Designing a minibinder against biotin carboxyl carrier protein

Our starting design is a helical minibinder of 85 residues that rests its third and fourth helices against the target, the biotin carboxyl carrier protein of bacterial acetyl-CoA carboxylase. Every structure and binding outcome here is a prediction from modeled complexes, and nothing is measured.

Target sequence: MVVAQTPGGMLVPVAPTAPGAAAPPKTHLVDIKSPMVGTFYSAPEPGADPYVKAGSRVAAGQVVCIIEAMKIMNEIEAEVAGLVREVCVENAQPVEFGQPLFRVDPHA

Starting binder: SRERRERELARFVRRGLESGEMTEERAEELAKGASVEELQAALELVREFILDARRRGDRRRAKRFEKVFIAFLREFDMKKRREAQ

A model of the two together, with the target as the first chain:
């Protein structure tokens, strides 16, 4: 039996609840989470290009979005460097404390 | 009293902001012992400092104040949620 070479590591290759989905990868994605309740803005001002998008590389300390609260635009800096795989929130949408804003691959 | 505590926190926060001694960590510490009303007043004060620093073009100072603002806001939101239950 060939599978004896990977005991305990064998997963169902096809996820039964997600047709066509690949097996979940072993990923090291790290979330950049909102430090506050507020409104998410992807760009520094209306009409401007987003700070980052999927495929952008970010450095630790780099501004990636704004969260507005109490009429204060708070620049949110990445705590991790890496490749942005996903932007989790649409522009101008409310966010809560701890809500994922971006998923980053620090090993890419 | 509640009114006296509100004045004491705001006065203490103002001095820390003016001196540069109010850090994110200190704000977190102070926020834990503060009421929702004290936190509201502190947030309004820090907002004024952020706007002033931005108007003066002092980006580094504004960023320091923004971190203080976030620390107070985090605790404010947590305490407001608990009061709503």
């Amino acid at each position: 039996m060939v599978v004896a070479q990977t005991p305990g590591g064998m997963l169902v290759p096809v996820a039964p609840t997600a047709p066509g989905a690949a097996a979940p990868p072993k990923t090291h994605l790290v979330d950049i989470k909102s430090p506050m309740v507020g409104t998410f803005y992807s760009a520094p001002e209306p009409g401007a290009d987003p700070y980052v998008k999927a495929g952008s590389r970010v450095a630790a300390g780099q501004v990636v979005c704004i969260i507005e609260a109490m009429k204060i635009m708070n620049e949110i800096e990445a705590e991790v460097a890496g490749l942005v795989r996903e932007v989790c929130v649409e522009n101008a949408q409310p966010v809560e404390f701890g809500q994922p804003l971006f998923r980053v691959d620090p090993h890419a | 009293s509640r009114e006296r505590r509100e004045r004491e926190l705001a006065r203490f926060v103002r001095r820390g902001l003016e001196s540069g001694e109010m850090t994110e960590e200190r704000a977190e510490e102070l926020a834990k012992g503060a009421s929702v009303e004290e936190l509201q007043a502190a947030l309004e004060l820090v907002r004024e400092f952020i706007l002033d620093a931005r108007r003066r073009g002092d980006r580094r100072r504004a960023k320091r104040f923004e971190k203080v603002f976030i620390a107070f806001l985090r605790e404010f939101d947590m305490k407001k949620r608990r009061e709503a239950q």

On helix 3, the binder's Leu43 lies against target Met70, while its Arg47, Ile50 and Leu51 gather around target Ile72. Binder Arg47 and Arg54 hydrogen-bond to the backbone of target Met70 and Met73, respectively.

On helix 4, binder Phe69 covers target Ala69, Met70 and Ile72. The binder's Ile70, Leu73, Arg74 and Asp77 meet a loop patch formed by target Pro35, Met36, Val37 and Phe97. Binder Arg59 and Lys63 form salt bridges with target Glu75, and Lys63 also reaches target Glu77.

Each round makes replacements in the best binder so far, called the baseline, and is judged against it.

Round 1. Variant Arg47Phe with Arg74Trp behaves in the model as a severely compromised binder. No reliable placement on the target emerges. Phenylalanine's side chain cannot donate the hydrogen bond that Arg47 gives to the backbone of target Met70, which is a plausible cost, but the two replacements cannot be separated here.

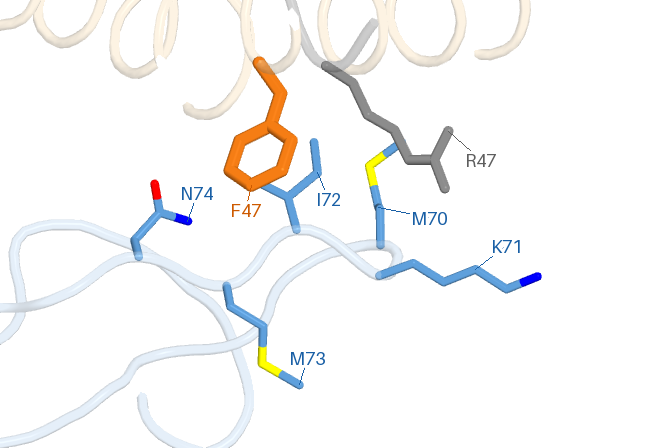
Arg47Phe beside target Met70 to Asn74, with the old side chain gray, the new one orange and target residues blue. Throughout, dashed lines are the polar contacts of just the one model drawn; the text counts only contacts that most of the models share.

Round 2. After Leu73Ala, the binder is predicted to bind more loosely. Alanine still touches target Met36, as leucine does, and binder Asp77 gains a hydrogen bond to the backbone of target Val37. The contacts do not explain the decline.

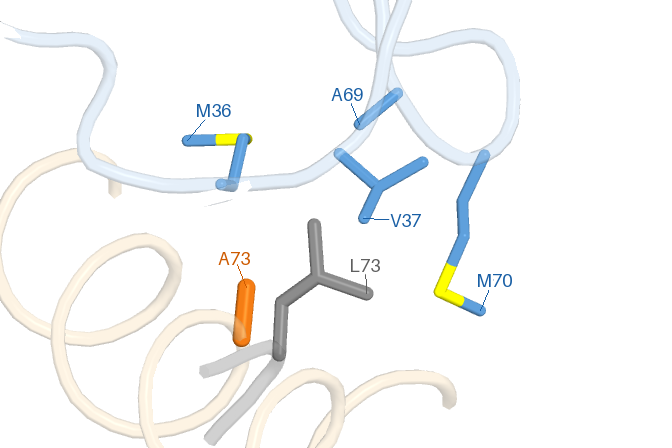
Leu73Ala with target Met36, Val37, Ala69 and Met70.

Round 3. Once Arg74Trp is introduced alone, the design becomes a weaker predicted binder. Tryptophan takes over arginine's contact with target Phe97, while binder Lys63 loses its salt bridge to target Glu75. An aromatic partner for Phe97 brings no net benefit, and the steeper fall in round 1 suggests that Arg47Phe adds harm there.

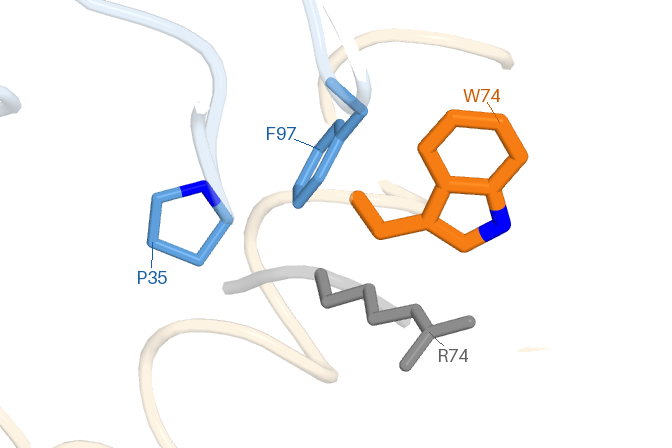
Arg74Trp with target Pro35 and Phe97.

Round 4. When Ala10Leu and Arg81Lys are modeled, the complex is stabilized. Binder position 10, on helix 1, has no lasting target contact with either residue. On helix 4, Arg81 only grazes target Val37 and Glu96, whereas lysine forms a salt bridge with Glu96. That pairing may help, though leucine could also act through the binder's fold. Both replacements enter the baseline.

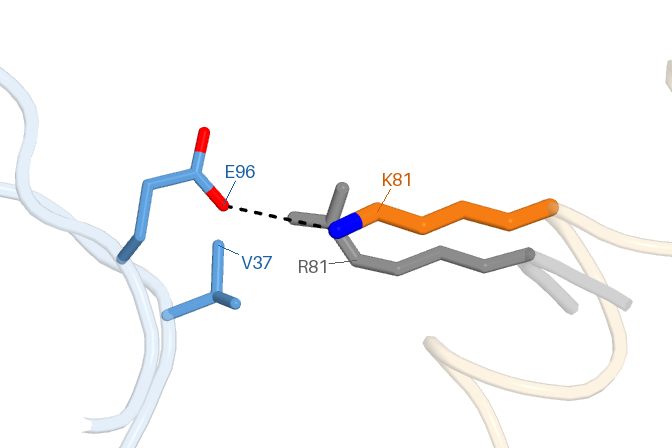
Arg81Lys with target Val37 and Glu96.

Round 5. Variant Ile50Pro is predicted to be a poorer binder. Proline still meets target Ile72, and binder Arg47 and Arg59 gain contacts with target Met70 and Glu75, respectively. However, binder Arg54 loses its hydrogen bond to the backbone of target Met73. Proline lacks the amide hydrogen a helix needs, so it may distort helix 3.

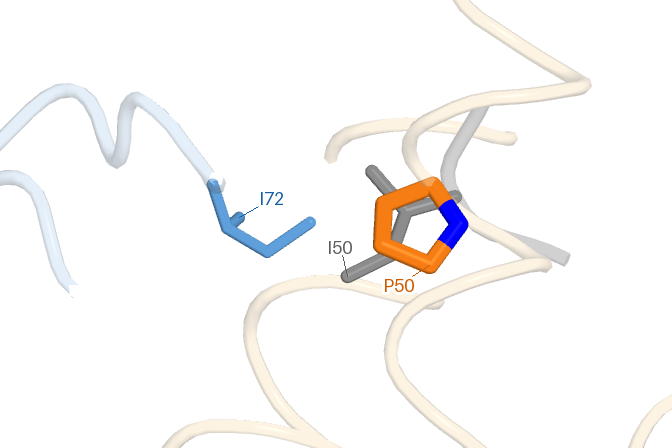
Ile50Pro with target Ile72.

Round 6. After Leu43Val and Arg54Tyr, the binder is expected to bind far more loosely. Valine preserves leucine's contact with target Met70. Tyrosine, however, gives up arginine's hydrogen bond to the backbone of target Met73 and finds no stable partner, and binder Lys63 parts from target Glu77. These polar losses are a likely cause, though neither replacement is tested alone.

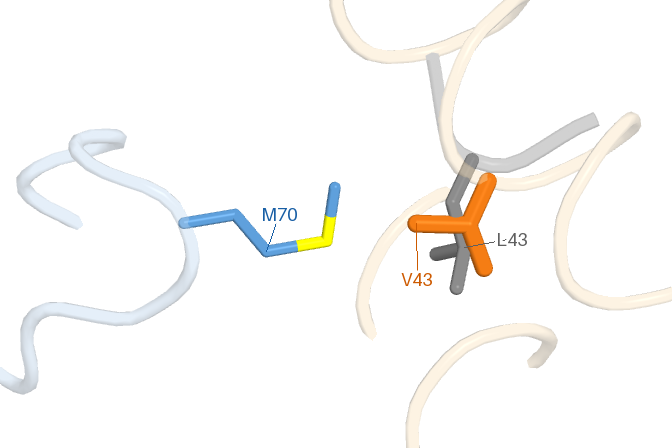
Leu43Val with target Met70.

Round 7. Once Glu66Lys is introduced, predicted binding becomes weaker. The glutamate, on helix 4, only brushes target Asn74, while lysine hydrogen-bonds to the backbone of target Met73. An added bond need not be a net gain, perhaps because a long, charged side chain must shed water and lose mobility to make it.

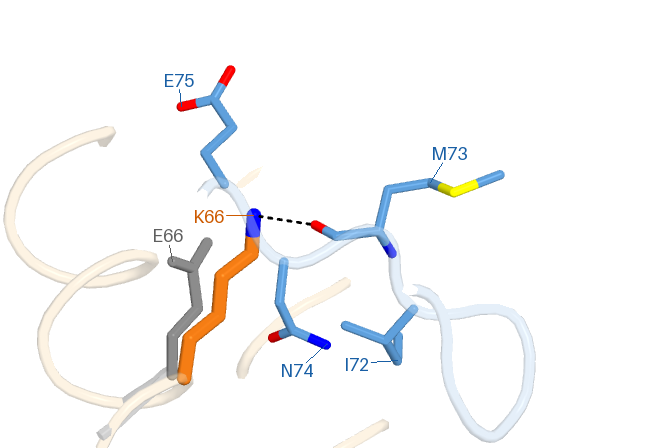
Glu66Lys with target Ile72, Met73, Asn74 and Glu75.

Round 8. When Leu43Trp and Glu66Arg are modeled, the complex is strongly destabilized. Tryptophan keeps the contact with target Met70. Arginine reaches well beyond the old glutamate, lying against target Ile72 and pairing with target Glu75, and binder Phe69 adds target Asn74. The interface looks richer, so crowding by either larger side chain is only a guess at the cause.

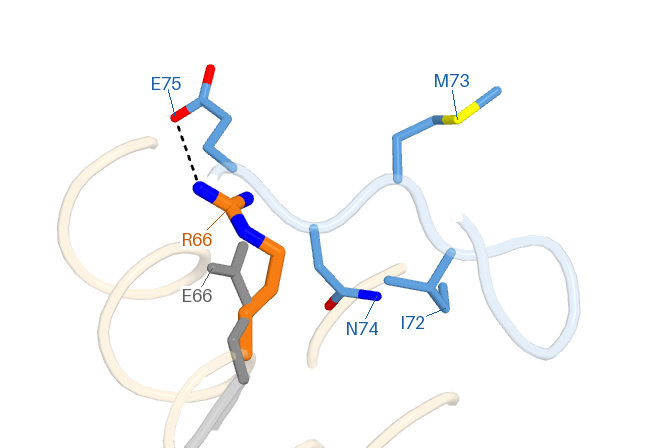
Glu66Arg with target Ile72, Met73, Asn74 and Glu75.

Round 9. Variant Arg47His with Asp77Thr behaves as a much poorer binder in the model, which finds no dependable bound position. Threonine removes a negative charge near target Glu96, which might seem helpful, but also alters the side chain resting on target Val37. Histidine is probably too short to reproduce Arg47's bond to the backbone of target Met70. Either change could be responsible.

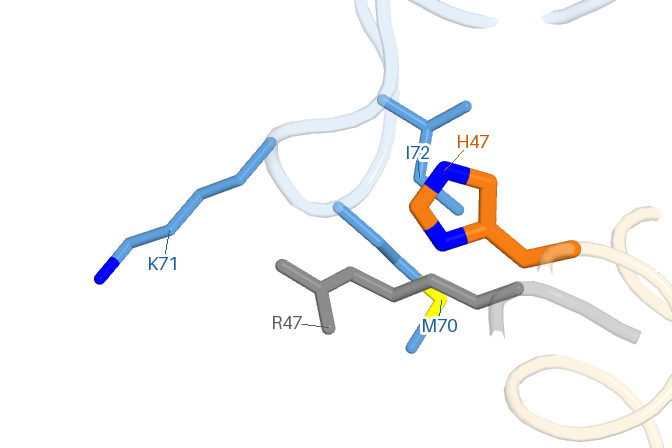
Arg47His with target Met70, Lys71 and Ile72.

Round 10. After Glu44Gln and Ile50Met, predicted binding is much looser. Glutamine settles against target Met70, which glutamate only skims, and methionine retains isoleucine's contact with target Ile72. The contacts offer no clear explanation, although flexible methionine may fit Ile72 less snugly than branched isoleucine does.

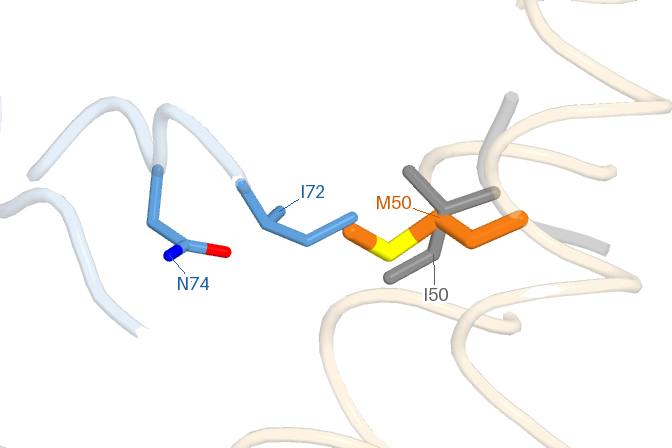
Ile50Met with target Ile72 and Asn74.

Round 11. Once Leu43Phe and Phe69Ile are introduced, the design becomes a far weaker predicted binder. Its position on the target is now uncertain. In the baseline both residues touch target Met70, and Phe69 also spans target Ala69 and Ile72. Moving the aromatic ring from one helix to the other keeps the surface hydrophobic but probably spoils its shape.

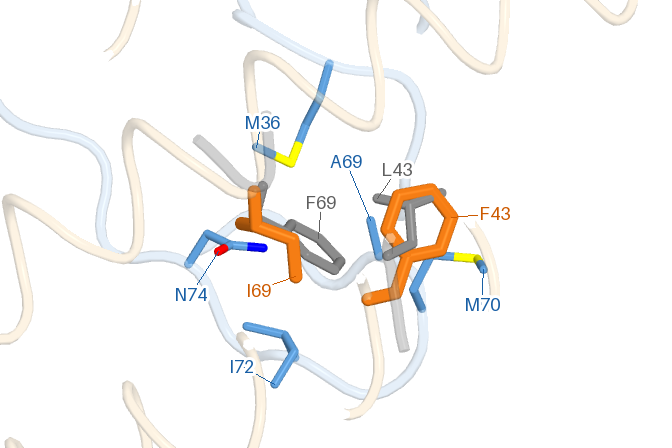
Phe69Ile and Leu43Phe with target Met36, Ala69, Met70, Ile72 and Asn74.

Round 12. When Arg74Val and Asp77Arg are modeled, the complex is greatly destabilized. The original residues lie against target Phe97 and Val37, respectively, but the variant has no trustworthy placement. Arginine at binder position 77 could in principle attract target Glu96. Any such benefit is apparently outweighed, perhaps by its bulk or by valine's short reach.

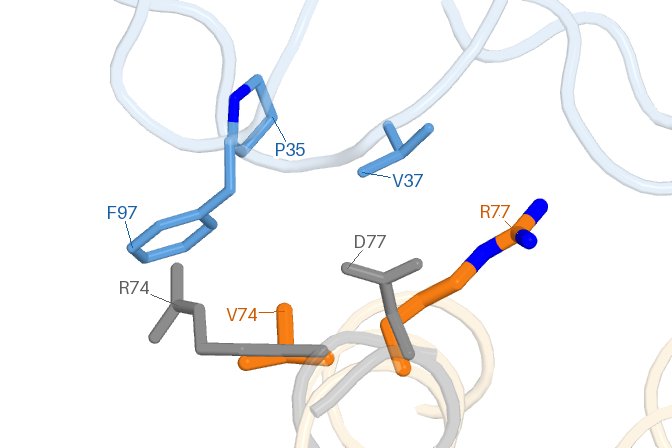
Arg74Val and Asp77Arg with target Pro35, Val37 and Phe97.

Round 13. Variant Lys63His with Arg74Glu is computed to be a compromised binder. Histidine hardly reaches target Glu77, although binder Lys67 takes over that salt bridge. Glutamate keeps arginine's contact with target Phe97 and adds target Pro35. Despite small gains elsewhere, binder Leu51 leaves target Ile72 and binder Arg54 releases the backbone of target Met73, so a looser hold by helix 3 may explain the decline.

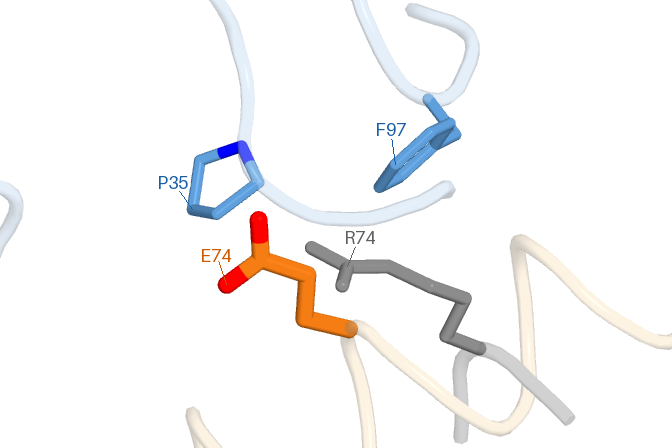
Arg74Glu with target Pro35 and Phe97.

Round 14. After Ile50Arg and Leu73Val, the binder is expected to bind much more loosely. It shifts on the target: arginine abandons target Ile72 and only grazes target Glu75, while valine meets target Ala69 instead of Met36. Binder Arg47 and Leu51 also leave Ile72, and Arg47 moves its backbone bond from target Met70 to Met73. A charge in this hydrophobic cluster plausibly drives the shift, though valine may contribute.

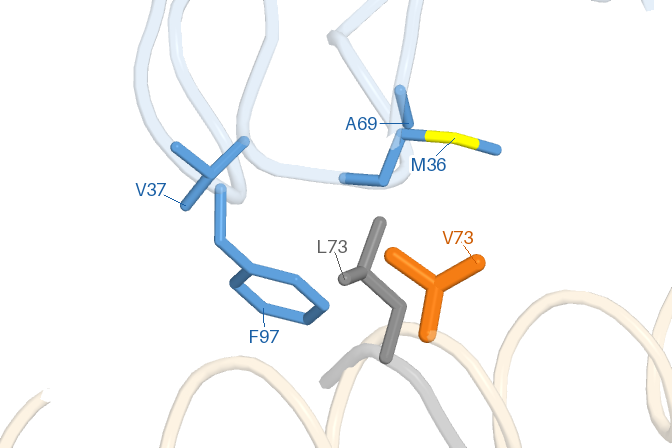
Leu73Val with target Met36, Val37, Ala69 and Phe97.

Round 15. Once Phe69Val and Asp77Pro are introduced, predicted binding becomes far weaker. The model cannot place the binder with confidence. Valine is probably too small to span target Ala69, Met70 and Ile72 as phenylalanine does, and proline may disrupt helix 4 where it meets target Val37.

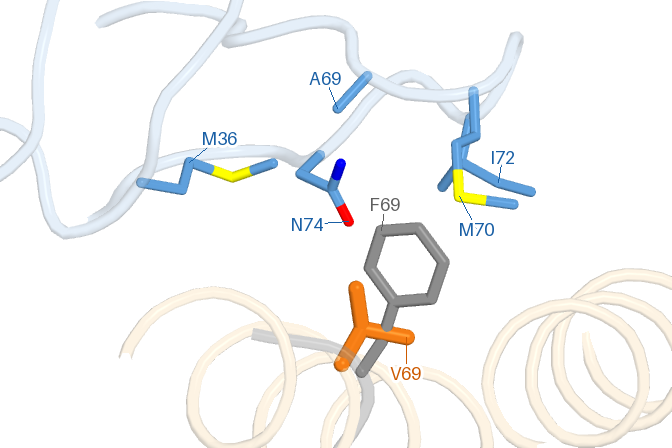
Phe69Val, with the variant overlaid on the earlier design's pose, beside target Met36, Ala69, Met70, Ile72 and Asn74.

Round 16. When Leu73Ala and Phe76Lys are modeled, the complex is strongly stabilized. Alanine keeps the contact with target Met36, and neither residue at binder position 76 engages the target consistently. Binder Arg47 gains packing against target Met70, and binder Phe69 extends to target Asn74. Binder Lys67 replaces Lys63 as the partner of target Glu77, and binder Arg74 leaves target Phe97. Leu73Ala alone is unfavorable in round 2, on an earlier baseline, so it seems to depend on its context. Perhaps removing both hydrophobic side chains lets helix 4 seat differently. The pair joins the baseline.

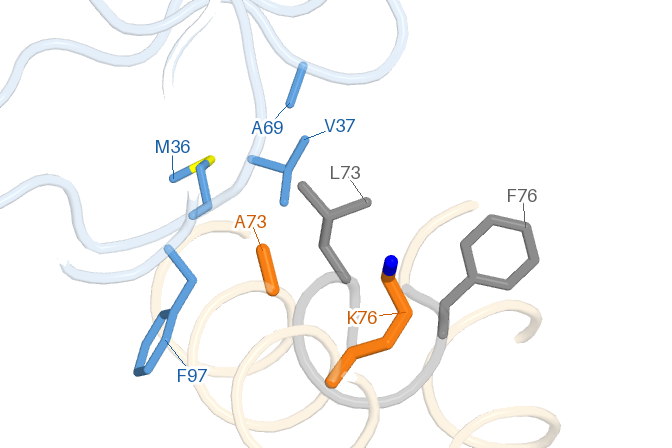
Leu73Ala and Phe76Lys with target Met36, Val37, Ala69 and Phe97.

Round 17. Variant Glu66Gly behaves in the model as an improved binder. Glutamate only skims target Met73 and Asn74, and glycine makes no lasting contact. Binder Glu44 now rests against target Met70, while binder Lys63 loses a salt bridge with target Glu75. Together with rounds 7 and 8, this suggests that space serves binder position 66 better than a long side chain of either charge. The glycine is carried forward.

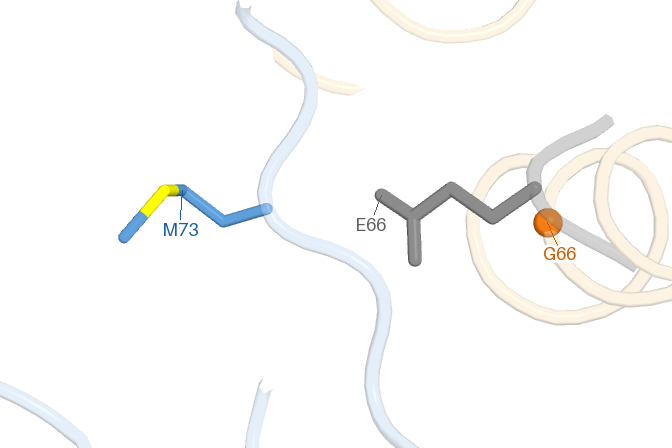
Glu66Gly with target Met73.

Round 18. After Arg47Thr and Lys67His, the binder is predicted to bind more loosely. Threonine still touches target Ile72 but loses both the backbone bond and the packing at target Met70, which binder Glu44 also leaves. Histidine trades lysine's salt bridge with target Glu77 for a hydrogen bond. Both changes plausibly cost something.

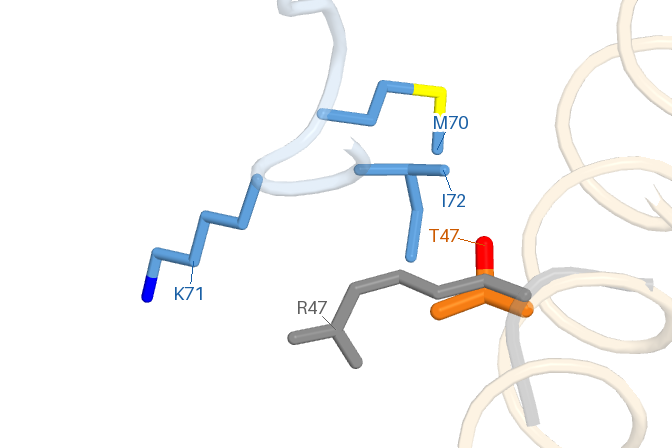
Arg47Thr with target Met70, Lys71 and Ile72.

Round 19. Once Phe69Ser and Arg74Lys are introduced, the design becomes a much weaker predicted binder. Serine gives up target Ala69 and Met70 and only brushes target Ile72 and Asn74. Lysine lacks the salt bridge that Arg74 now makes with target Glu79, and merely grazes target Pro35 and Phe97. Binder Lys76 reaches target Met70, but binder Glu44 and Arg47 stop packing there. Losing the ring is a likely cause, though it is not isolated.

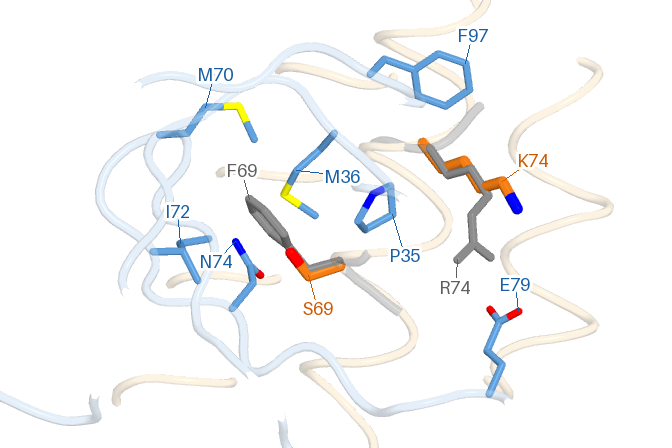
Phe69Ser and Arg74Lys with target Pro35, Met36, Met70, Ile72, Asn74, Glu79 and Phe97.

The best design overall is the baseline from round 17, carrying Ala10Leu, Glu66Gly, Leu73Ala, Phe76Lys and Arg81Lys. It is predicted to bind far better than the start, and its interface is modeled with confidence. The Lys81 salt bridge of round 4 is not among its final contacts.

Final binder: SRERRERELLRFVRRGLESGEMTEERAEELAKGASVEELQAALELVREFILDARRRGDRRRAKRFGKVFIAFAREKDMKKKREAQ

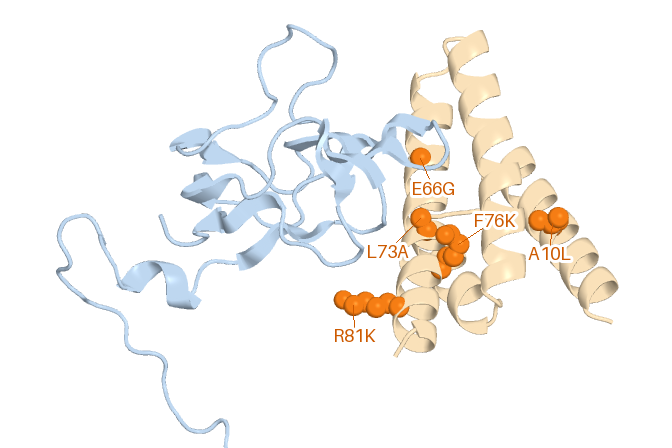
The whole final complex, with the target pale blue, the binder pale orange and the side chains that differ from the start as orange spheres.

For this target, the predictions favor a closely fitted hydrophobic surface around its Met70 and Ile72. The binder supplies this with an aromatic ring at Phe69 and aliphatic side chains at Leu43, Ile50 and Leu51. They also favor long hydrogen-bond donors, binder Arg47 and Arg54, reaching the backbone of target Met70 and Met73. Much of this evidence comes from paired replacements, so individual contributions remain uncertain.

Around that center, the favored design sets binder Lys63 and Lys67 against target Glu77 and binder Arg74 against target Glu79. Its Ile70, Ala73, Asp77 and Met78 cover the target's Pro35, Met36, Val37 and Phe97 patch, with Asp77 also bonding to the Val37 backbone. The predictions prefer glycine at binder position 66, and favor alanine at 73 in combination with lysine at 76.

The models argue against proline in the contacting helices, a charge at binder position 50, shrinking binder Phe69, replacing its Arg47 or Arg74, and lengthening the side chain at its position 66. Above all, they favor preserving the fit around target Met70 and Ile72 over collecting extra contacts.